# Mutating a helical minibinder against a bacterial cupin domain

This site on a bacterial cupin type-2 domain-containing protein poses a mixed chemical problem. Its strands present aromatic and aliphatic side chains, with serines, histidines and acidic residues close by. A binder has to cover the nonpolar surface while compensating any polar group that it cuts off from water.

Target sequence: MQFSCQEVNHCMIHFNDSERPFKEGDCGPKYLGSDSHSEWGVLVLKPGQGSRLYGRHFHKVVAETFYILEGSVHFWIEGKEFEGRVGDIVTVEPHEKHWLENRGDGDFRAVFIKVPFDPTDRHPF

Starting minibinder, 67 residues: MRSDLTPEERKAHFVELLSERVRYVKLDRNAGELSDEEADGNLSVLRGFHEAPGDLEAFDRAMREVQ

Folding the sequences together gives this model.
Amino acid sequence: MQFSCQEVNHCMIHFNDSERPFKEGDCGPKYLGSDSHSEWGVLVLKPGQGSRLYGRHFHKVVAETFYILEGSVHFWIEGKEFEGRVGDIVTVEPHEKHWLENRGDGDFRAVFIKVPFDPTDRHPF
Amino acid sequence: MRSDLTPEERKAHFVELLSERVRYVKLDRNAGELSDEEADGNLSVLRGFHEAPGDLEAFDRAMREVQ
Repeated sequence: MQFSCQEVNHCMIHFNDSERPFKEGDCGPKYLGSDSHSEWGVLVLKPGQGSRLYGRHFHKVVAETFYILEGSVHFWIEGKEFEGRVGDIVTVEPHEKHWLENRGDGDFRAVFIKVPFDPTDRHPF
Repeated sequence: MRSDLTPEERKAHFVELLSERVRYVKLDRNAGELSDEEADGNLSVLRGFHEAPGDLEAFDRAMREVQ
């Protein structure tokens, strides 16, 4: 199903990612859009889910910015650790090794924006 | 990580980041790289990313700009 601004004439279309598929499985990133310079979506992690065991990586050229919409998440970035909460904005710079883990009791949800567009720029460690 | 930025500065940076995405989606549509349908979908998603509490003025300006 698609919408256009002409159909609504006056209002923002409410966005709901619940019907959009995850890249893999039932958690992690949902890639929702892209242009020639970036790609972006929503990252969803249920309690205990994360990238600490099998998703640790860094980017060589991509900067990834998270904007936290729901819940909380544990960040590990180049040995620094902290909790991200609703409203927090975190940018992981190129070459920064990182992983995330939802250590809270509820679902974690964040916008992610990756710039530049380089979908193969993912290097496990 | 930009630990040197205040929460206000990080929010302003995020709004600027979103505004830039809006401009690129419009440029790509105008260049024929995205269909009107694809661009409208992308803009709808980006608009949704800003519906949480925040400063909407810069984002709204980018949504209105003539490319």

All structures and effects here come from computational prediction, and nothing is measured in a lab. Each round mutates the parent sequence, meaning the best design up to that point.

Round 1. F49→E replaces a ring on binder helix 2 that lies against target L32, W40, G41 and V111. The mutation is predicted to destabilize the complex severely and is dropped. No reliable binding pose emerges, probably because a carboxylate is costly to bury in this nonpolar patch.

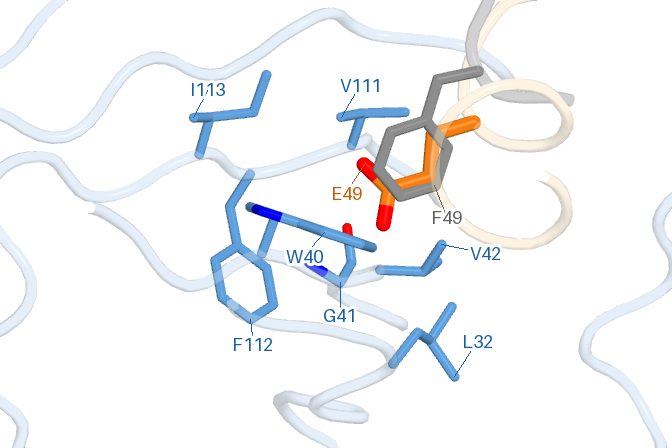
F49→E overlaid on the parent pose near target L32, W40, G41 and V111, with the old side chain gray, the new one orange and target residues blue. Each close-up shows one of several predicted models, with close polar atoms joined by dashes; the text goes by what most predictions agree on, which may be fewer bonds.

Round 2. D28→Q alters a helix 1 aspartate that hydrogen bonds to both the backbone and side chain of target S36. A large destabilization is predicted, so D28 stays. The variant cannot be placed with confidence. A longer, neutral side chain may fail to reproduce the aspartate's hydrogen bonds.

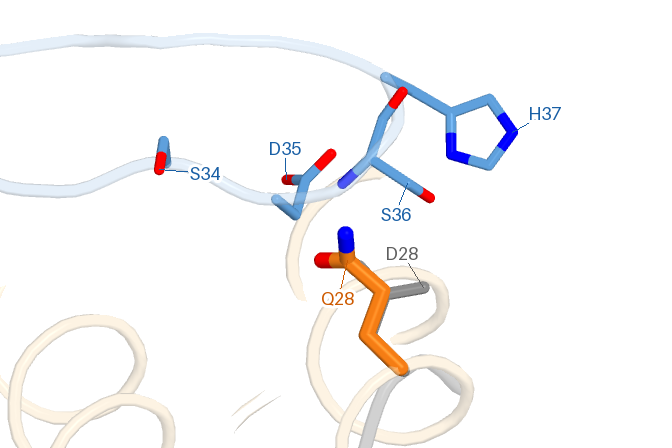
D28→Q overlaid on the parent pose near target D35, S36 and H37.

Round 3. A52→L enlarges a helix 2 residue that touches target Y67. This is predicted to stabilize the complex, and L52 enters the parent sequence. It contacts target Y67 and L69, and its backbone hydrogen bonds to Y67. Leucine likely covers nonpolar surface beyond alanine's reach.

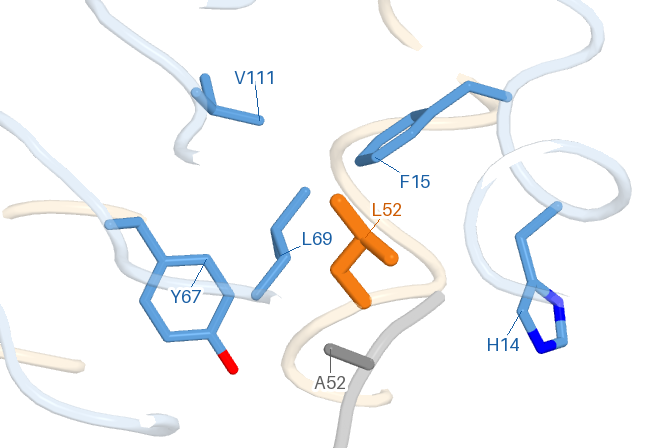
A52→L beside target Y67 and L69.

Round 4. N42→A removes a helix 2 amide that hydrogen bonds to the backbone of target S34 and rests against W40. The predicted complex is far less stable, and the mutation is discarded. The pose becomes uncertain, suggesting that the amide helps locate the helix in a way a methyl group cannot.

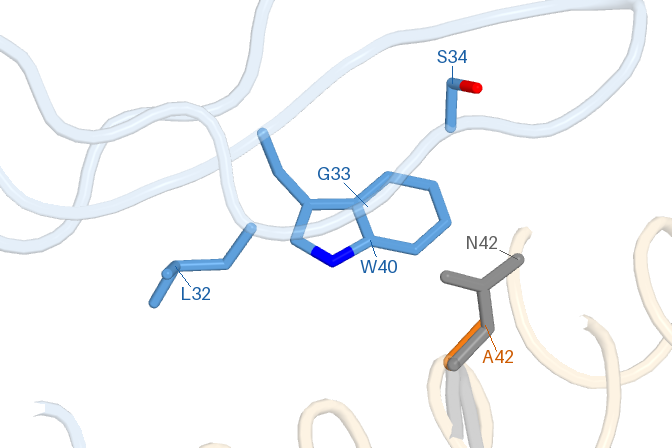
N42→A overlaid on the parent pose near target S34 and W40.

Round 5. D40→A removes a charge from helix 2, at a position with no persistent target contact. Predicted to stabilize the complex, it is carried forward. Alanine makes no lasting contact either, so the contacts do not explain the gain. Its greater preference for helices may contribute.

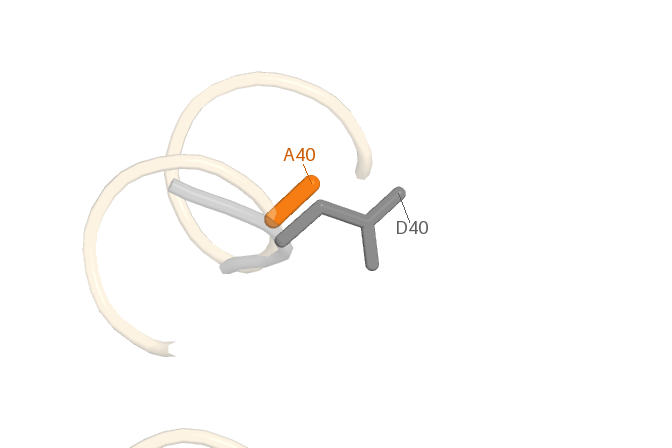
D40→A, with no target residue near enough to draw.

Round 6. K11→L, N42→S, L52→A and P53→A come together. Binder K11 grazes target I89, N42 engages S34 and W40, L52 meets Y67 and L69, and P53 brushes Y67. The set is predicted to destabilize the complex greatly and is dropped. No dependable pose remains. Undoing round 3 and shortening residue 42 are plausible causes, though neither is isolated here.

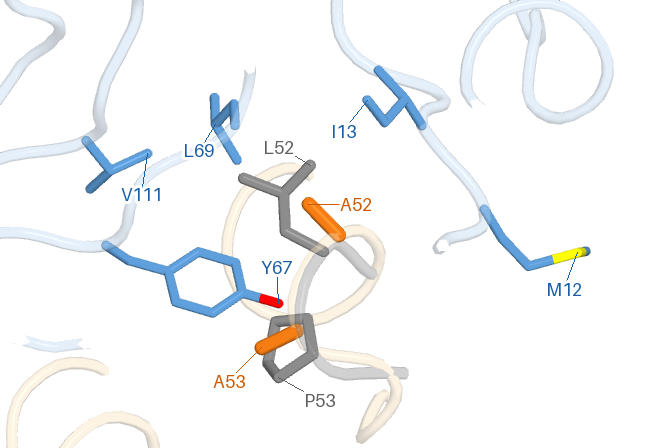
L52→A and P53→A overlaid on the parent pose near target Y67 and L69.

Round 7. R10→I, K11→S, N42→G and G48→A are combined. Binder R10 contacts target I89, which K11 skims; N42 bonds to the S34 backbone, and G48 lightly touches F15. Strong destabilization is predicted, leaving the parent sequence unchanged. The binder has no well-defined placement. Loss of N42 is shared with rounds 4 and 6, but the other mutations may also matter.

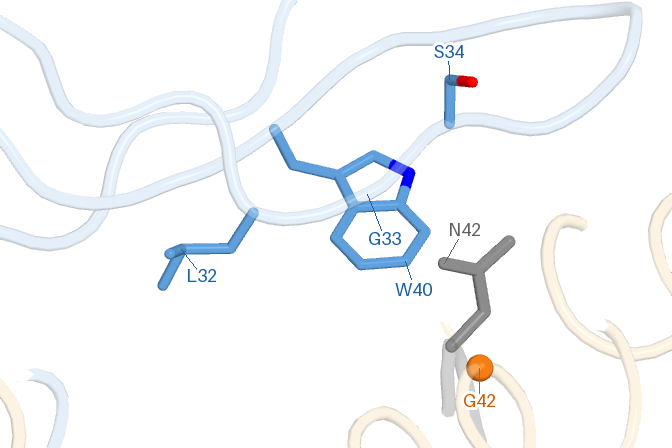
N42→G overlaid on the parent pose near target S34 and W40.

Round 8. H13→W puts a larger ring at a helix 1 position that lacks a consistent target contact. It is predicted to stabilize the complex and is kept. Binder W13 now lies against target T65, as does F14, while L17 reaches I113 and P53 reaches Y67. Binder M1, R2 and V45 lose contacts, but broader packing across the strands seems to outweigh that.

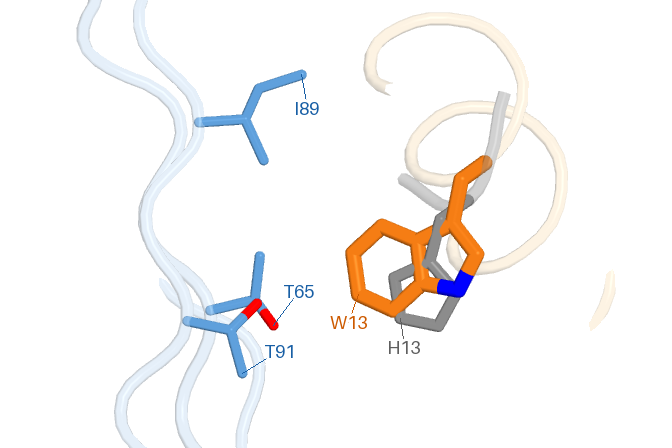
H13→W beside target T65, I89 and T91.

Round 9. R10→K keeps the positive charge on a helix 1 residue that leans on target I89. The prediction is a more stable complex, so K10 joins the parent sequence. Lysine retains that contact, while binder M1 trades a backbone hydrogen bond with target T91 for one with E93 and settles against I89 and T91. The benefit may therefore come indirectly, through the N-terminus.

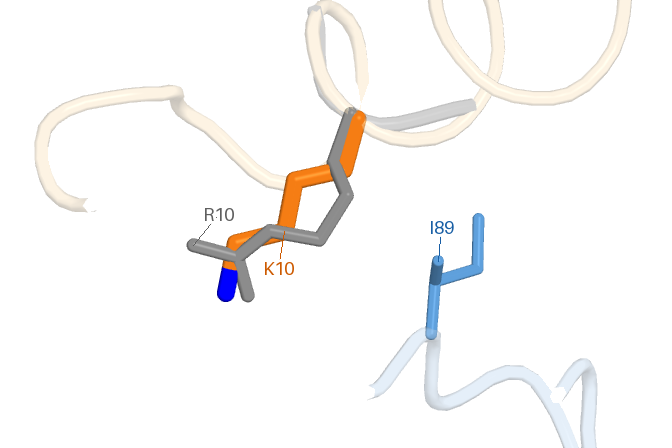
R10→K beside target I89.

Round 10. M1→S shortens the binder's first residue, which touches target I89 and T91 and bonds through its backbone to E93. This is predicted to destabilize the complex sharply, and methionine stays. Serine holds no lasting contact, so lost nonpolar packing is a likely cost in this background.

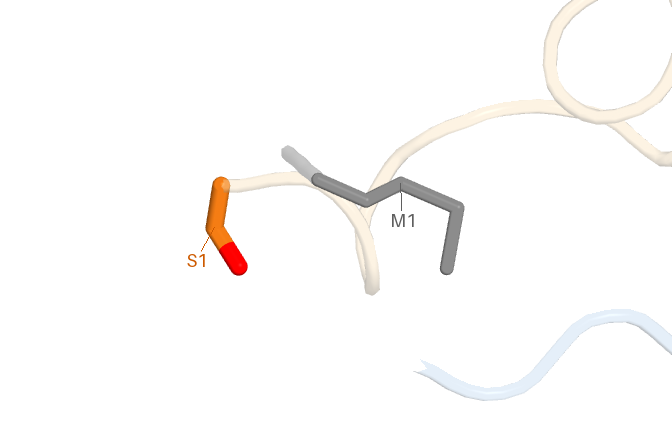
M1→S with the parent overlaid on the new pose and no target residue near enough to draw.

Round 11. F14→L, D28→E, R47→E and G48→P span both interface helices. Binder F14 covers target T65, Y67, I89, V111 and I113; D28 bonds to S36 near the like-charged D35; R47 has no regular partner; and G48 grazes F15. Predicted stability falls steeply, and the set is discarded. With no trustworthy pose, the cause is unresolved. Losing the ring, lengthening the acid and putting proline in a helix are all candidates.

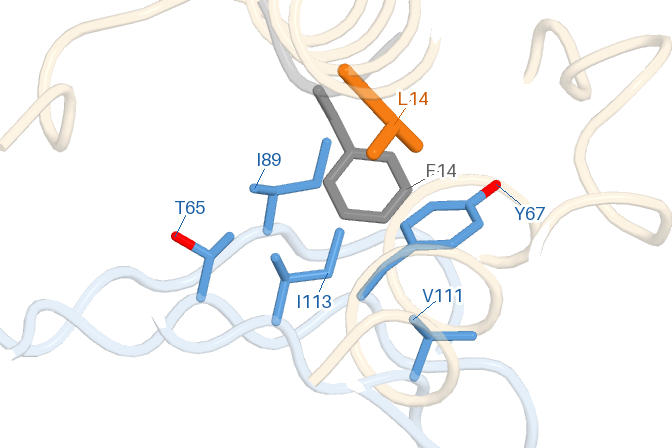
F14→L overlaid on the parent pose near target T65, Y67, I89, V111 and I113.

Round 12. Y24→G strips away a helix 1 side chain that lies against target D35 and H37. It is predicted to destabilize the complex markedly and is not kept. The pose is no longer reliable. Glycine probably both forfeits those contacts and loosens the helix.

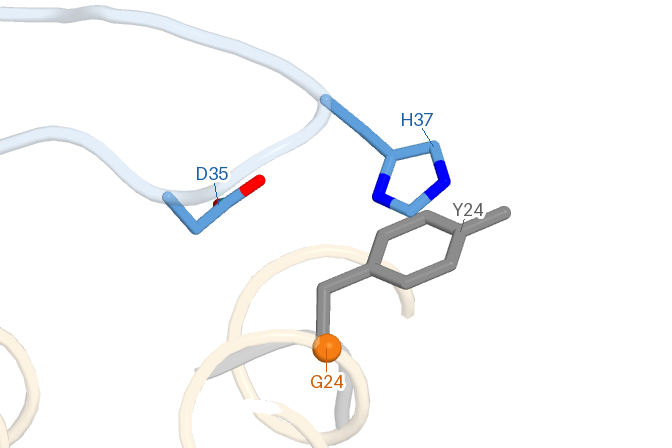
Y24→G overlaid on the parent pose near target D35 and H37.

Round 13. M1→S, L18→I, Y24→N and P53→V come together. Binder M1 contacts target I89, T91 and E93; L18 meets I113; Y24 meets D35 and H37; and P53 touches Y67. The combination is predicted to stabilize the complex and becomes the parent sequence. N24 keeps tyrosine's partners and adds a hydrogen bond to target D35, V53 stays on Y67, and S1 and I18 only brush E93 and I113, respectively. Binder R2 gains a salt bridge to target E93, L52 moves from Y67 to F15, and V45 and F49 lose some packing. The new polar contacts may offset M1→S, which is unfavorable alone, but no single mutation can be credited.

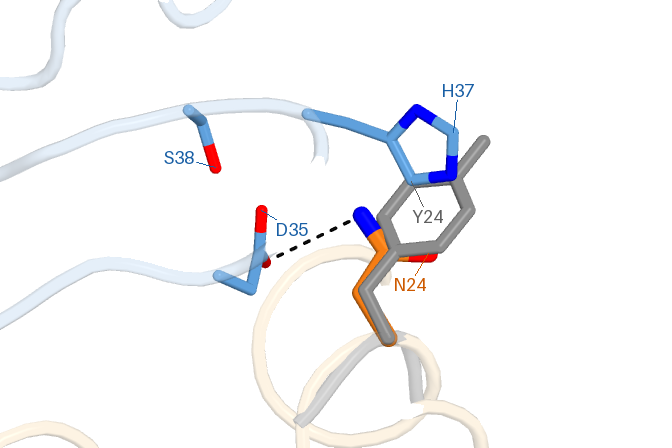
Y24→N beside target D35, H37 and S38.

Round 14. K10→Y replaces a lysine that now only skims target I89. The modelled complex is much less stable, so K10 remains. Tyrosine finds no consistent partner, the pose shifts, and binder L17 loses target T65. This position may suit a flexible cation better than a bulky ring.

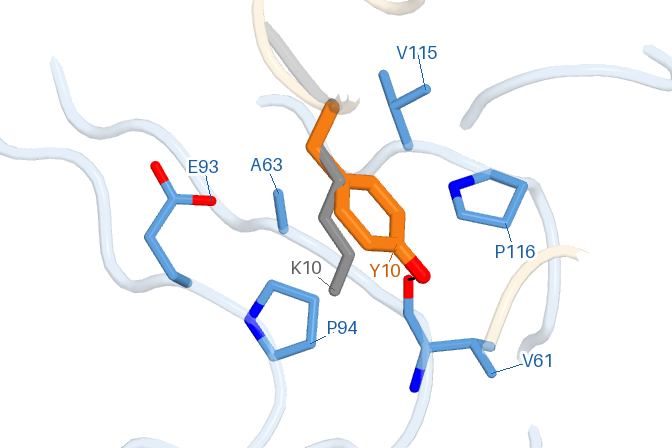
K10→Y with the parent overlaid on the new pose, near target A63, E93 and V115.

Round 15. K11→L swaps the neighboring lysine, also in glancing contact with target I89, for a nonpolar residue. Predicted stability is essentially unchanged, and the parent sequence stands. Leucine packs against I89, while binder E51 loses its hydrogen bond to target H14. The two changes may cancel.

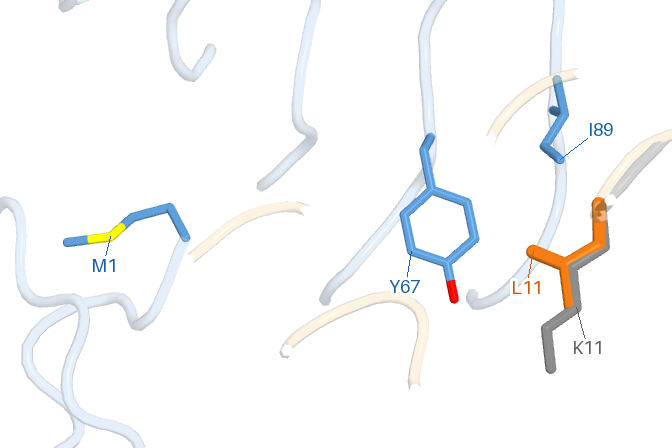
K11→L beside target Y67 and I89.

Round 16. G54→F adds a ring at a binder loop position with no sustained target contact. The mutation is predicted to destabilize the complex heavily and is dropped. F54 finds no regular partner either; binder F49 gains target L32 and V42, while E51 loses its bond to H14. These contacts do not explain so large an effect, and the loop may need glycine's flexibility.

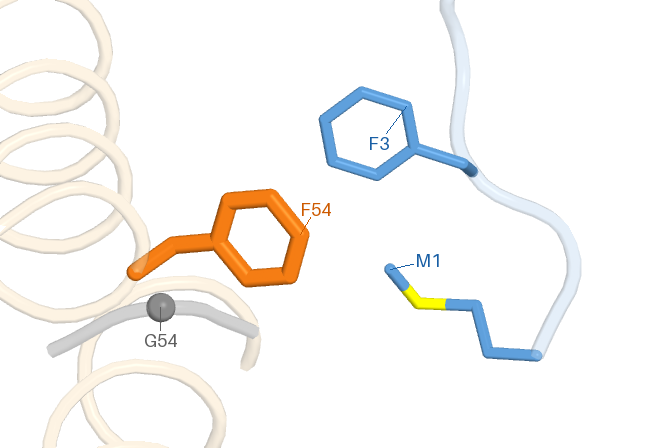
G54→F beside target M1 and F3.

Round 17. E51→L replaces a helix 2 glutamate that rests on target H14 and hydrogen bonds to it and to the F15 backbone. Prediction indicates a major destabilization, so E51 stays. Leucine makes no persistent contact, and binder F49 and L52 lose target F15, although V45 gains it and I18 gains I113. The glutamate probably ties this end of the helix to the target loop.

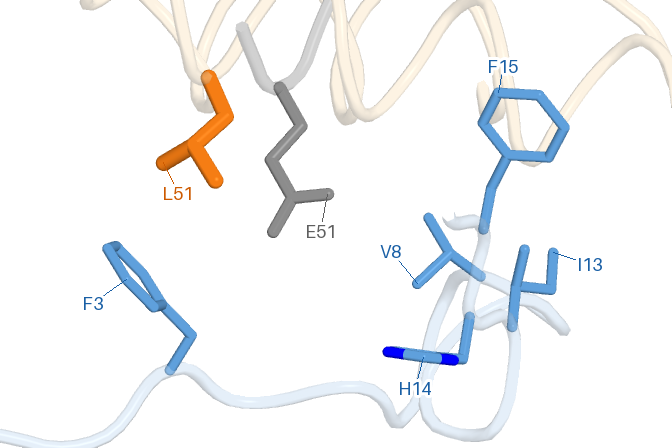
E51→L beside target I13, H14 and F15.

The best design comes from round 13 and is predicted to form a far more stable complex than the start, with a confidently modelled interface. It carries M1→S, R10→K, H13→W, L18→I, Y24→N, D40→A, A52→L and P53→V.

Final sequence: SRSDLTPEEKKAWFVELISERVRNVKLDRNAGELSDEEAAGNLSVLRGFHELVGDLEAFDRAMREVQ

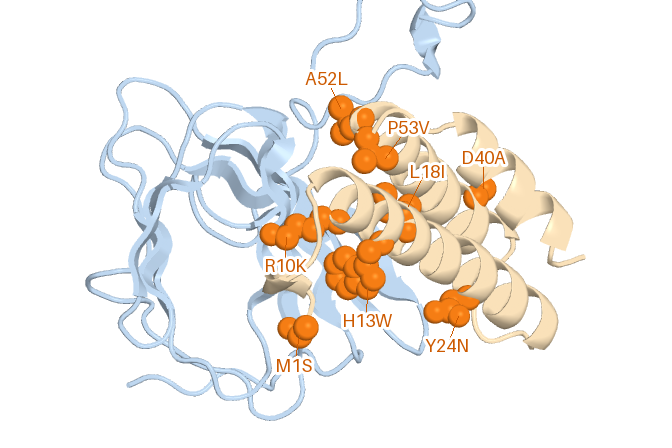
The final complex, with the target pale blue, the binder pale orange and side chains that differ from the start as orange spheres.

The predictions favor a nonpolar center with well-placed polar groups around it. Binder F49 covers target F15, W40 and V111, while F14, never mutated alone, spans the surface around Y67, I89 and I113. Large hydrophobic side chains at binder positions 13 and 52 extend the coverage to target T65 and L69. Around this center, the models favor binder D28 against target S36, N42 against the S34 backbone, and E51 against H14 and the F15 backbone. Binder R21 and R2, both untested, form salt bridges to target D35 and E93. Position 24 appears to need a side chain that reaches target D35 and H37, while lysine is preferred at 10 and alanine at 40.

The predictions argue against an acid at binder position 49, glutamine at 28, a smaller residue at 42, leucine at 51, glycine at 24, and aromatic rings at 10 or 54. They accept serine at position 1 only alongside other mutations, so the N-terminus is best judged in the context of the whole sequence.